# Designing a minibinder against a putative adenylate kinase

An aspartate stood out at this site, a negative charge on a loop flanked by hydrophobic helix residues. It belonged to the target, a putative adenylate kinase from the TACK group of archaea, and it faced a minibinder of 71 residues.

Target sequence: MGNINISGLIVVIGTPGSGKTRVAKLIAESLGCRYLNVGELSLEKGYVLGRDEERGSYIIDEERVREELSRIEDTIVVETISPYAIPQDKVSLVIVVRCRPSILLERLRERGYSKSKIRENLEYEAIDGPLFDAMQIADVDKIVEIDGCEGNDEEIYDALRGIKKGVGRFNWSQDFLSILEEI

Starting binder: MDKYVDFIKEVSEDFLNSKTFEEFEEAFNEKAFEEYGDETKEYAKEKLELFKHAWETGSLSGSRYFDDDDE

The predicted pose of the binder on its target:
């Protein structure tokens, strides 16, 4: 029995600032496959429905991204925070990159996010938003949570080998409450 | 599968699909206290407070087509 053969989309999802880009690029390098960022693809190809000026965000045309990703036959790594951009029938593995809210807070401040945008992202992380989104695009047996802020890369390599610790590993409730006054 | 994992999956579906927080809270409490027992008790209590806060601020809305400021 050889190593588990990963074929199809390897989706990396996580809160902005969680380390998902580093994780996605590491996976793509390790497998020798293409890396795609949904946001960058959307801007490059004009798959944008508009802009949310209050959030400073682009509104991605998820249907067009999903259609383009559906045409890709190769194994690729796709980084996103939007589950609806992903063609579910093509997903072979979902890596959910988590980050403790107290660390995420400092990272988002360094990005210059507004106070309300920081709060939205910390709340998303604290209620397990990235895991909830991953469950919309894949069965739980295809999902692995990793710590993108305090973890090490061996868990990533284990996931690629099919040695998975699974989901439900993180409970940020106490950490989020400890910083609630600051947001 | 772990009862904890099943619980969070069902809760996420309820949160995204409920029309009011009261609908969600009722479904959440039924699942947390009646179906999953003491193993999920601490999770349920802490998470309901977080869900209420997130609902009031709109932090986990299905219409948010996301931001890629990372570029």

All structures here were predicted, and every outcome came from a computed assessment of the interface, not from measurement.

At the start, that aspartate, Asp128, formed a salt bridge with the binder's Lys47. The binder's first helix lay against target Phe132 and Met135, its third helix crossed Ala126, Ile127 and Phe176, and its acidic tail reached Lys20, Arg111 and Lys117. Each mutant was made from, and compared with, the best design so far, called the parent sequence.

Mutant 1. S59K ranked about level with the parent sequence. Ser59, in the loop after the binder's third helix, had only grazed target Glu120 and Glu123. The lysine ended up near the like charge of target Arg55, and binder His53 and Ala54 lost their packing on Glu123 and Ile127. The substitution was not kept.

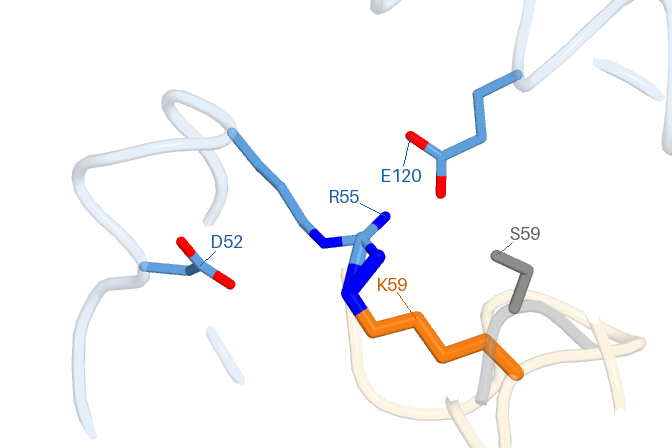
S59K near target Asp52, Arg55 and Glu120, with the old binder laid onto the new pose, the old side chain gray, the new one orange and target residues blue. Throughout, dashed lines are the polar contacts of just the one model drawn; a bond that most other predictions lack is treated as absent in the text.

Mutant 2. L60R also left the ranking essentially unchanged. The loop leucine had rested on target Tyr124, Ile127 and Gly129, whereas arginine found no lasting partner. Binder Phe15 picked up a contact with Ile127, which may have offset the loss. Leu60 stayed.

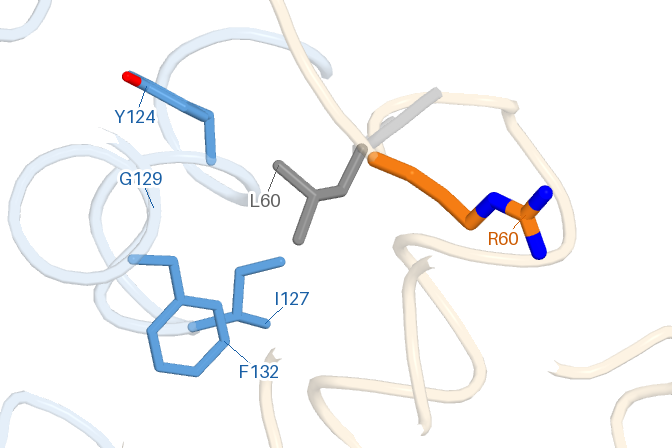
L60R beside target Tyr124, Ile127, Gly129 and Phe132.

Mutant 3. L50V/S59T ranked far higher and became the parent sequence. In the third helix, valine kept the leucine's contacts with target Ala126, Ser173 and Phe176 and added Leu177. Thr59 hydrogen-bonded to target Glu123 and packed against it and Tyr124, where serine had hardly engaged. Target Phe132 gained binder Glu13 and Leu16 as neighbours but lost Phe51, and binder Ile8 left Met135. A smaller residue may have let the helix settle, or threonine may have secured the loop, but neither substitution was tested alone.

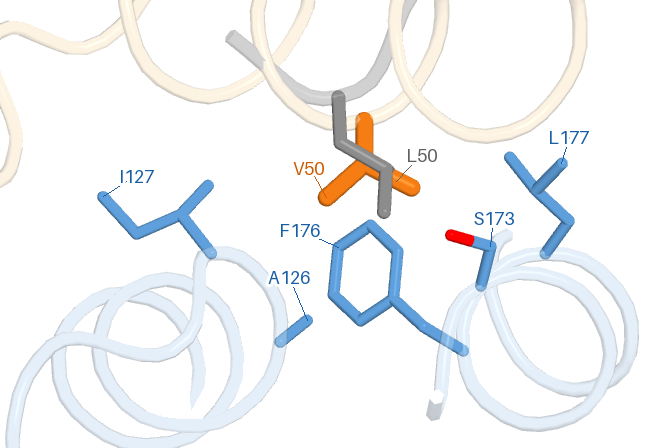
L50V among target Ala126, Ile127, Ser173, Phe176 and Leu177.

Mutant 4. With L16V, the design ranked much as before. Shortening this first-helix side chain left it only brushing target Phe132, against which leucine had packed. Elsewhere, binder Tyr4 gained a hydrogen bond to target Asp128. The exchange brought no clear benefit, and leucine was retained.

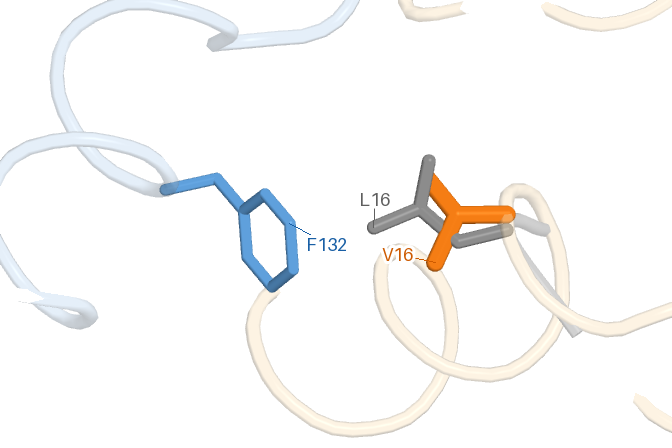
L16V next to target Phe132.

Mutant 5. S63L ranked higher and was carried forward. Local contacts did not explain it: the loop serine had skimmed target Ile81 and Ser82, and leucine made no consistent contact. Farther away, binder Tyr4 hydrogen-bonded to target Asp128 and packed against it and Asn171, while binder Val5 and Ile8 let go of Val140 and Leu131. Any benefit was probably indirect.

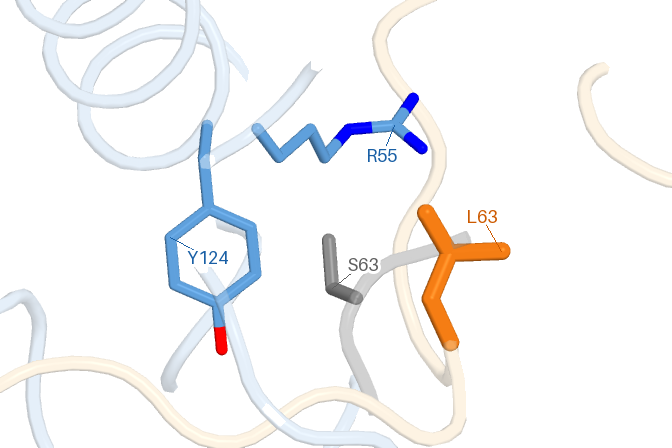
S63L with target Arg55 and Tyr124.

Mutant 6. K9Y moved the design higher in the ranking and joined the parent sequence. On the first helix, lysine had leaned on target Met135 alone, while tyrosine covered Phe132 as well. Binder Lys47 also gained a hydrogen bond to target Asn171. A flat ring plausibly suited this aromatic and sulfur-containing patch better than a flexible, charged chain did.

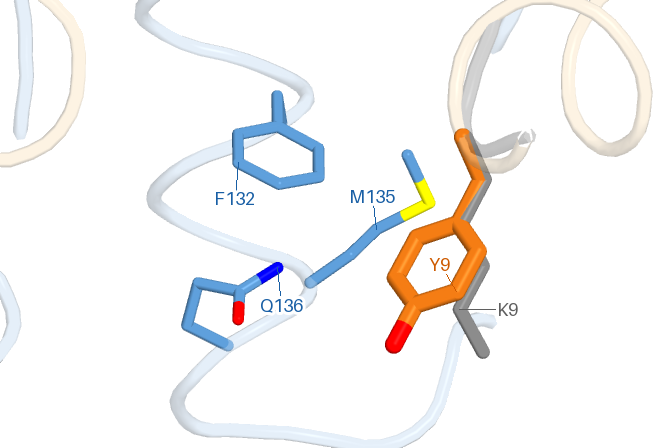
K9Y facing target Phe132, Met135 and Gln136.

Mutant 7. D70N made little difference to the ranking and was set aside. In the binder's tail, Asp70 had packed against target Pro16 and formed salt bridges with Lys20 and Arg111. Neutral asparagine made only glancing contacts, including with Thr21 and Arg111. Those bridges apparently added little, as often happens in a flexible tail where water competes for the charges.

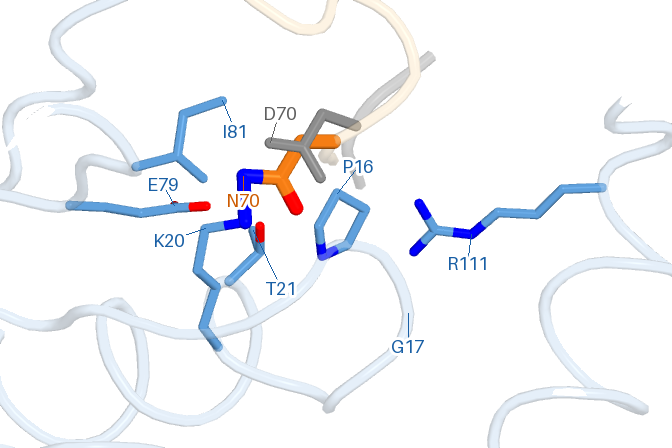
D70N near target Pro16, Lys20, Thr21 and Arg111.

Mutant 8. D67Q likewise ranked on a par with the parent sequence. The tail aspartate's salt bridge to target Lys117 gave way to a faint contact with Ser57, and binder Ala54 and Thr57 lost their packing on target Ile127 and Glu120. This charge also seemed dispensable on its own, though Asp67 remained.

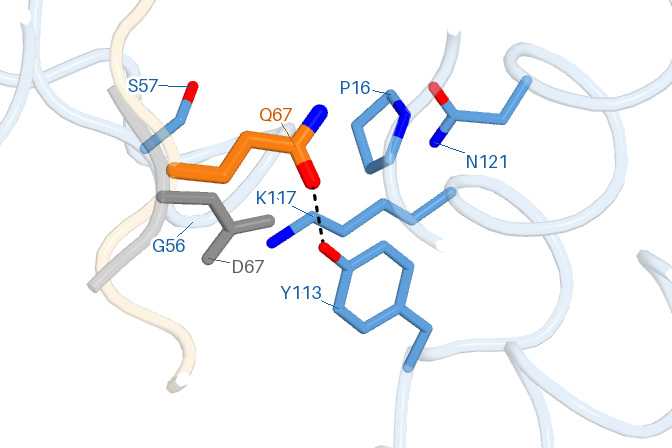
D67Q with target Ser57, Tyr113 and Lys117.

Mutant 9. K47N ranked far lower and was discarded. From the third helix, lysine had formed the salt bridge with target Asp128 and donated hydrogen bonds to Asn171, Ser173 and the backbone of Ala126. Asparagine held only Ser173. Binder Tyr4 also lost Asp128 and Asn171, and new hydrogen bonds from binder Tyr43 and Glu46 did not compensate. The site appeared to need lysine's reach, its positive charge, or both.

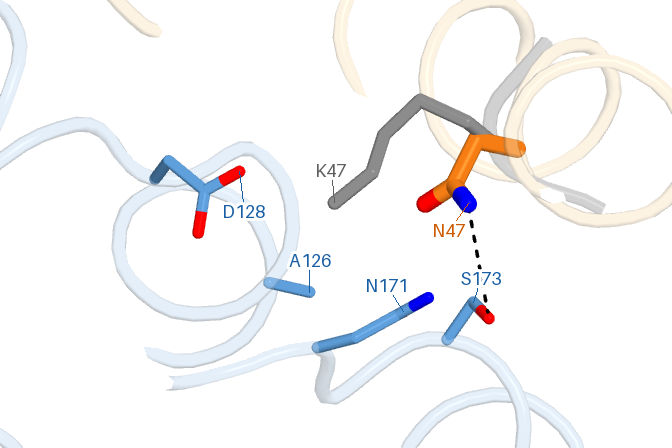
K47N among target Ala126, Asp128, Asn171 and Ser173.

Mutant 10. Y9E ranked lower, so tyrosine stayed. Glutamate still touched target Phe132 and Met135, and the partners alone therefore did not account for the drop. The likely difference was chemical, since a carboxylate offers less nonpolar surface than a ring and is costly to shield from water.

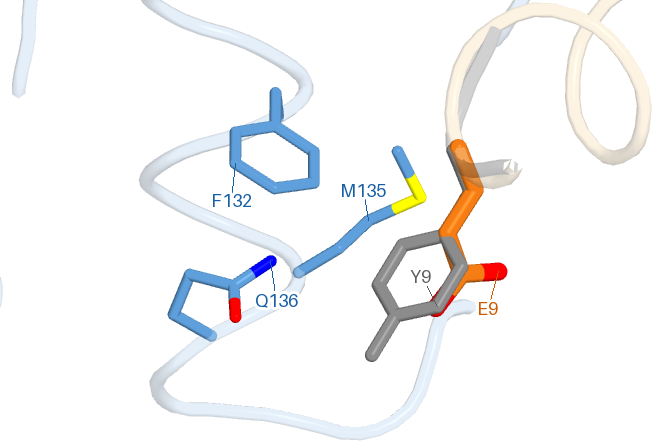
Y9E beside target Phe132, Met135 and Gln136.

Mutant 11. The double substitution I8R/E49D fell far lower and was dropped. Ile8, on the first helix, had packed against target Asp128. Arginine formed a salt bridge with that residue and a hydrogen bond to the Phe170 backbone, but came close to the positive charge of target Arg98. Binder Tyr4 lost Asp128 and Gly168, as Tyr43 engaged Asp128 and Asn171. On the third helix, Asp49 touched target Leu177 just as glutamate had. The rearrangement made arginine the likelier culprit, although the pair was never separated.

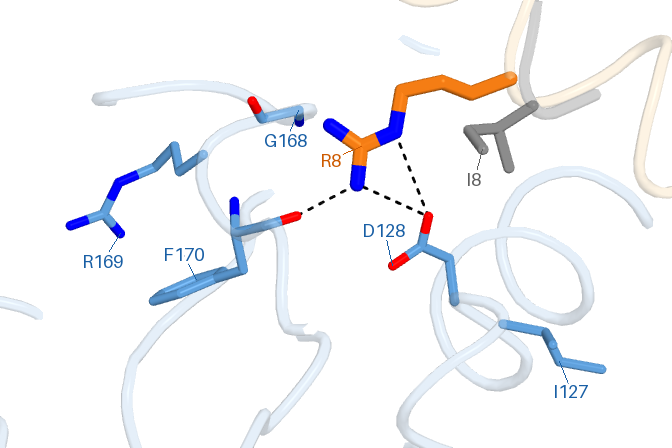
I8R near target Ile127, Asp128, Gly168 and Phe170.

Mutant 12. F66L came out roughly even with the parent sequence. In the tail, leucine packed against the same target residues as phenylalanine (Gly39, Leu43, Tyr58 and Ile60), although a backbone-to-backbone hydrogen bond with Tyr58 disappeared. Hydrophobic bulk seemed sufficient here, with or without a ring. Phe66 was kept.

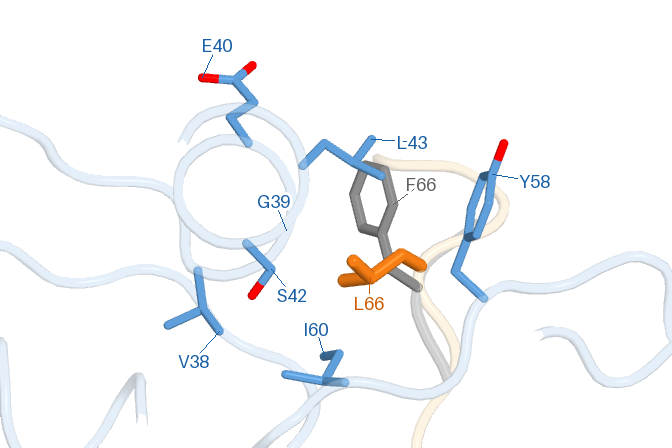
F66L against target Gly39, Leu43, Tyr58 and Ile60.

Mutant 13. Y9H held about the same rank and did not replace tyrosine. Histidine preserved the packing on target Phe132 and Met135. With lysine and glutamate both ranking below tyrosine, this suggested that a flat ring mattered more than the tyrosine hydroxyl.

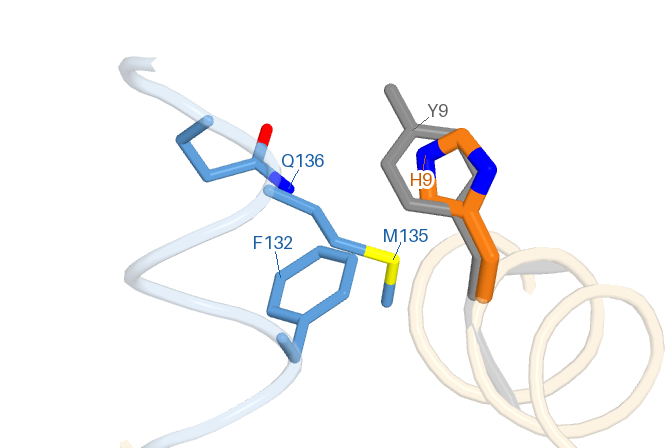
Y9H alongside target Phe132, Met135 and Gln136.

Mutant 14. Y43H/E46A, both in the third helix, ranked far lower and was not adopted. Position 43 stayed at the fringe, trading a slight contact with target Asn171 for one with Gln174. Glu46 had hydrogen-bonded to Gln174 and packed against it and Leu177, which alanine scarcely reached. The binder shifted, and its Lys47 lost hydrogen bonds to target Ala126, Asn171 and Ser173. Glu46 may have braced the helix, but either substitution could have contributed.

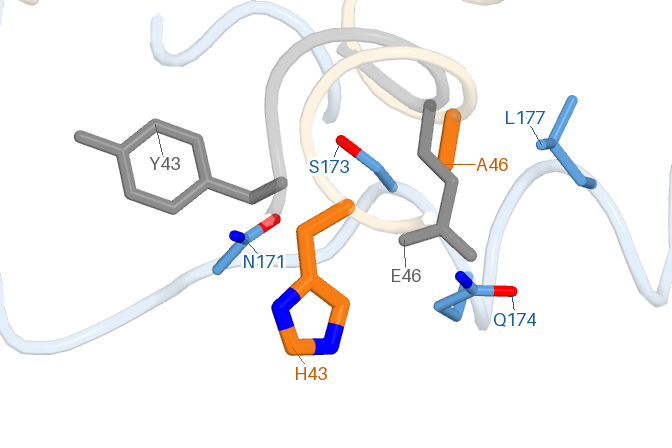
Y43H/E46A with target Asn171, Ser173, Gln174 and Leu177.

Mutant 15. E46R also ranked far lower, leaving the parent sequence in place. Where glutamate had engaged target Gln174 and Leu177, the mutant could not be placed reliably on the target, so there were no new contacts to interpret. A longer side chain of opposite charge may have been incompatible with the way this helix sat.

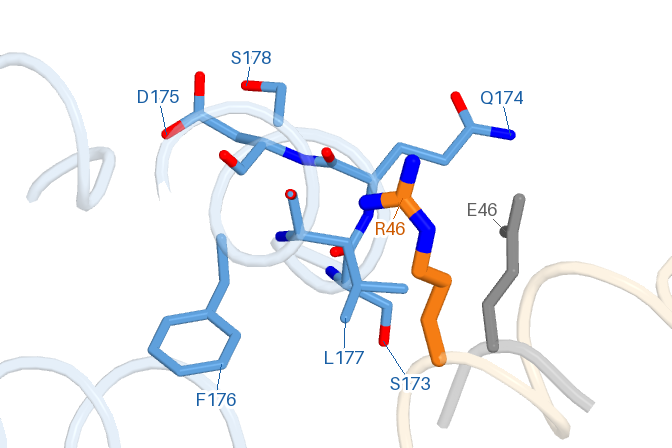
E46R, laid onto the earlier design's pose, near target Ser173, Gln174, Asp175 and Leu177.

The best design overall was mutant 6, which carried K9Y/L50V/S59T/S63L. It ranked far higher than the start, and its interface was predicted with confidence.

Final binder: MDKYVDFIYEVSEDFLNSKTFEEFEEAFNEKAFEEYGDETKEYAKEKLEVFKHAWETGTLSGLRYFDDDDE

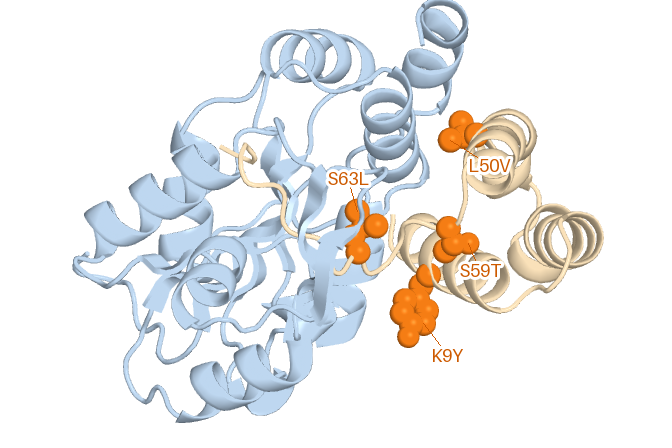
The whole final complex, with the target pale blue, the binder pale orange and side chains that differ from the start as orange spheres.

Taken together, the predictions favored a binder anchored around target Asp128. That meant lysine at binder position 47, long enough to pair with the aspartate and hydrogen-bond to its surroundings, with Tyr4 alongside and glutamate at 46 against target Gln174 and Leu177. They also favored a ring, tyrosine or histidine, at binder position 9 over target Phe132 and Met135. Valine at 50 and threonine at 59 were favored as a pair, facing the target's Phe176 patch and Glu123, and leucine at 63 helped for reasons that remained unclear.

The binder's tail was more forgiving, accepting leucine at 66 or a neutral amide at either 67 or 70. The changes to avoid, by these predictions, were a short neutral residue at 47, arginine at 46, glutamate at 9, and the pairs I8R/E49D and Y43H/E46A, both of which disturbed the contacts around target Asp128.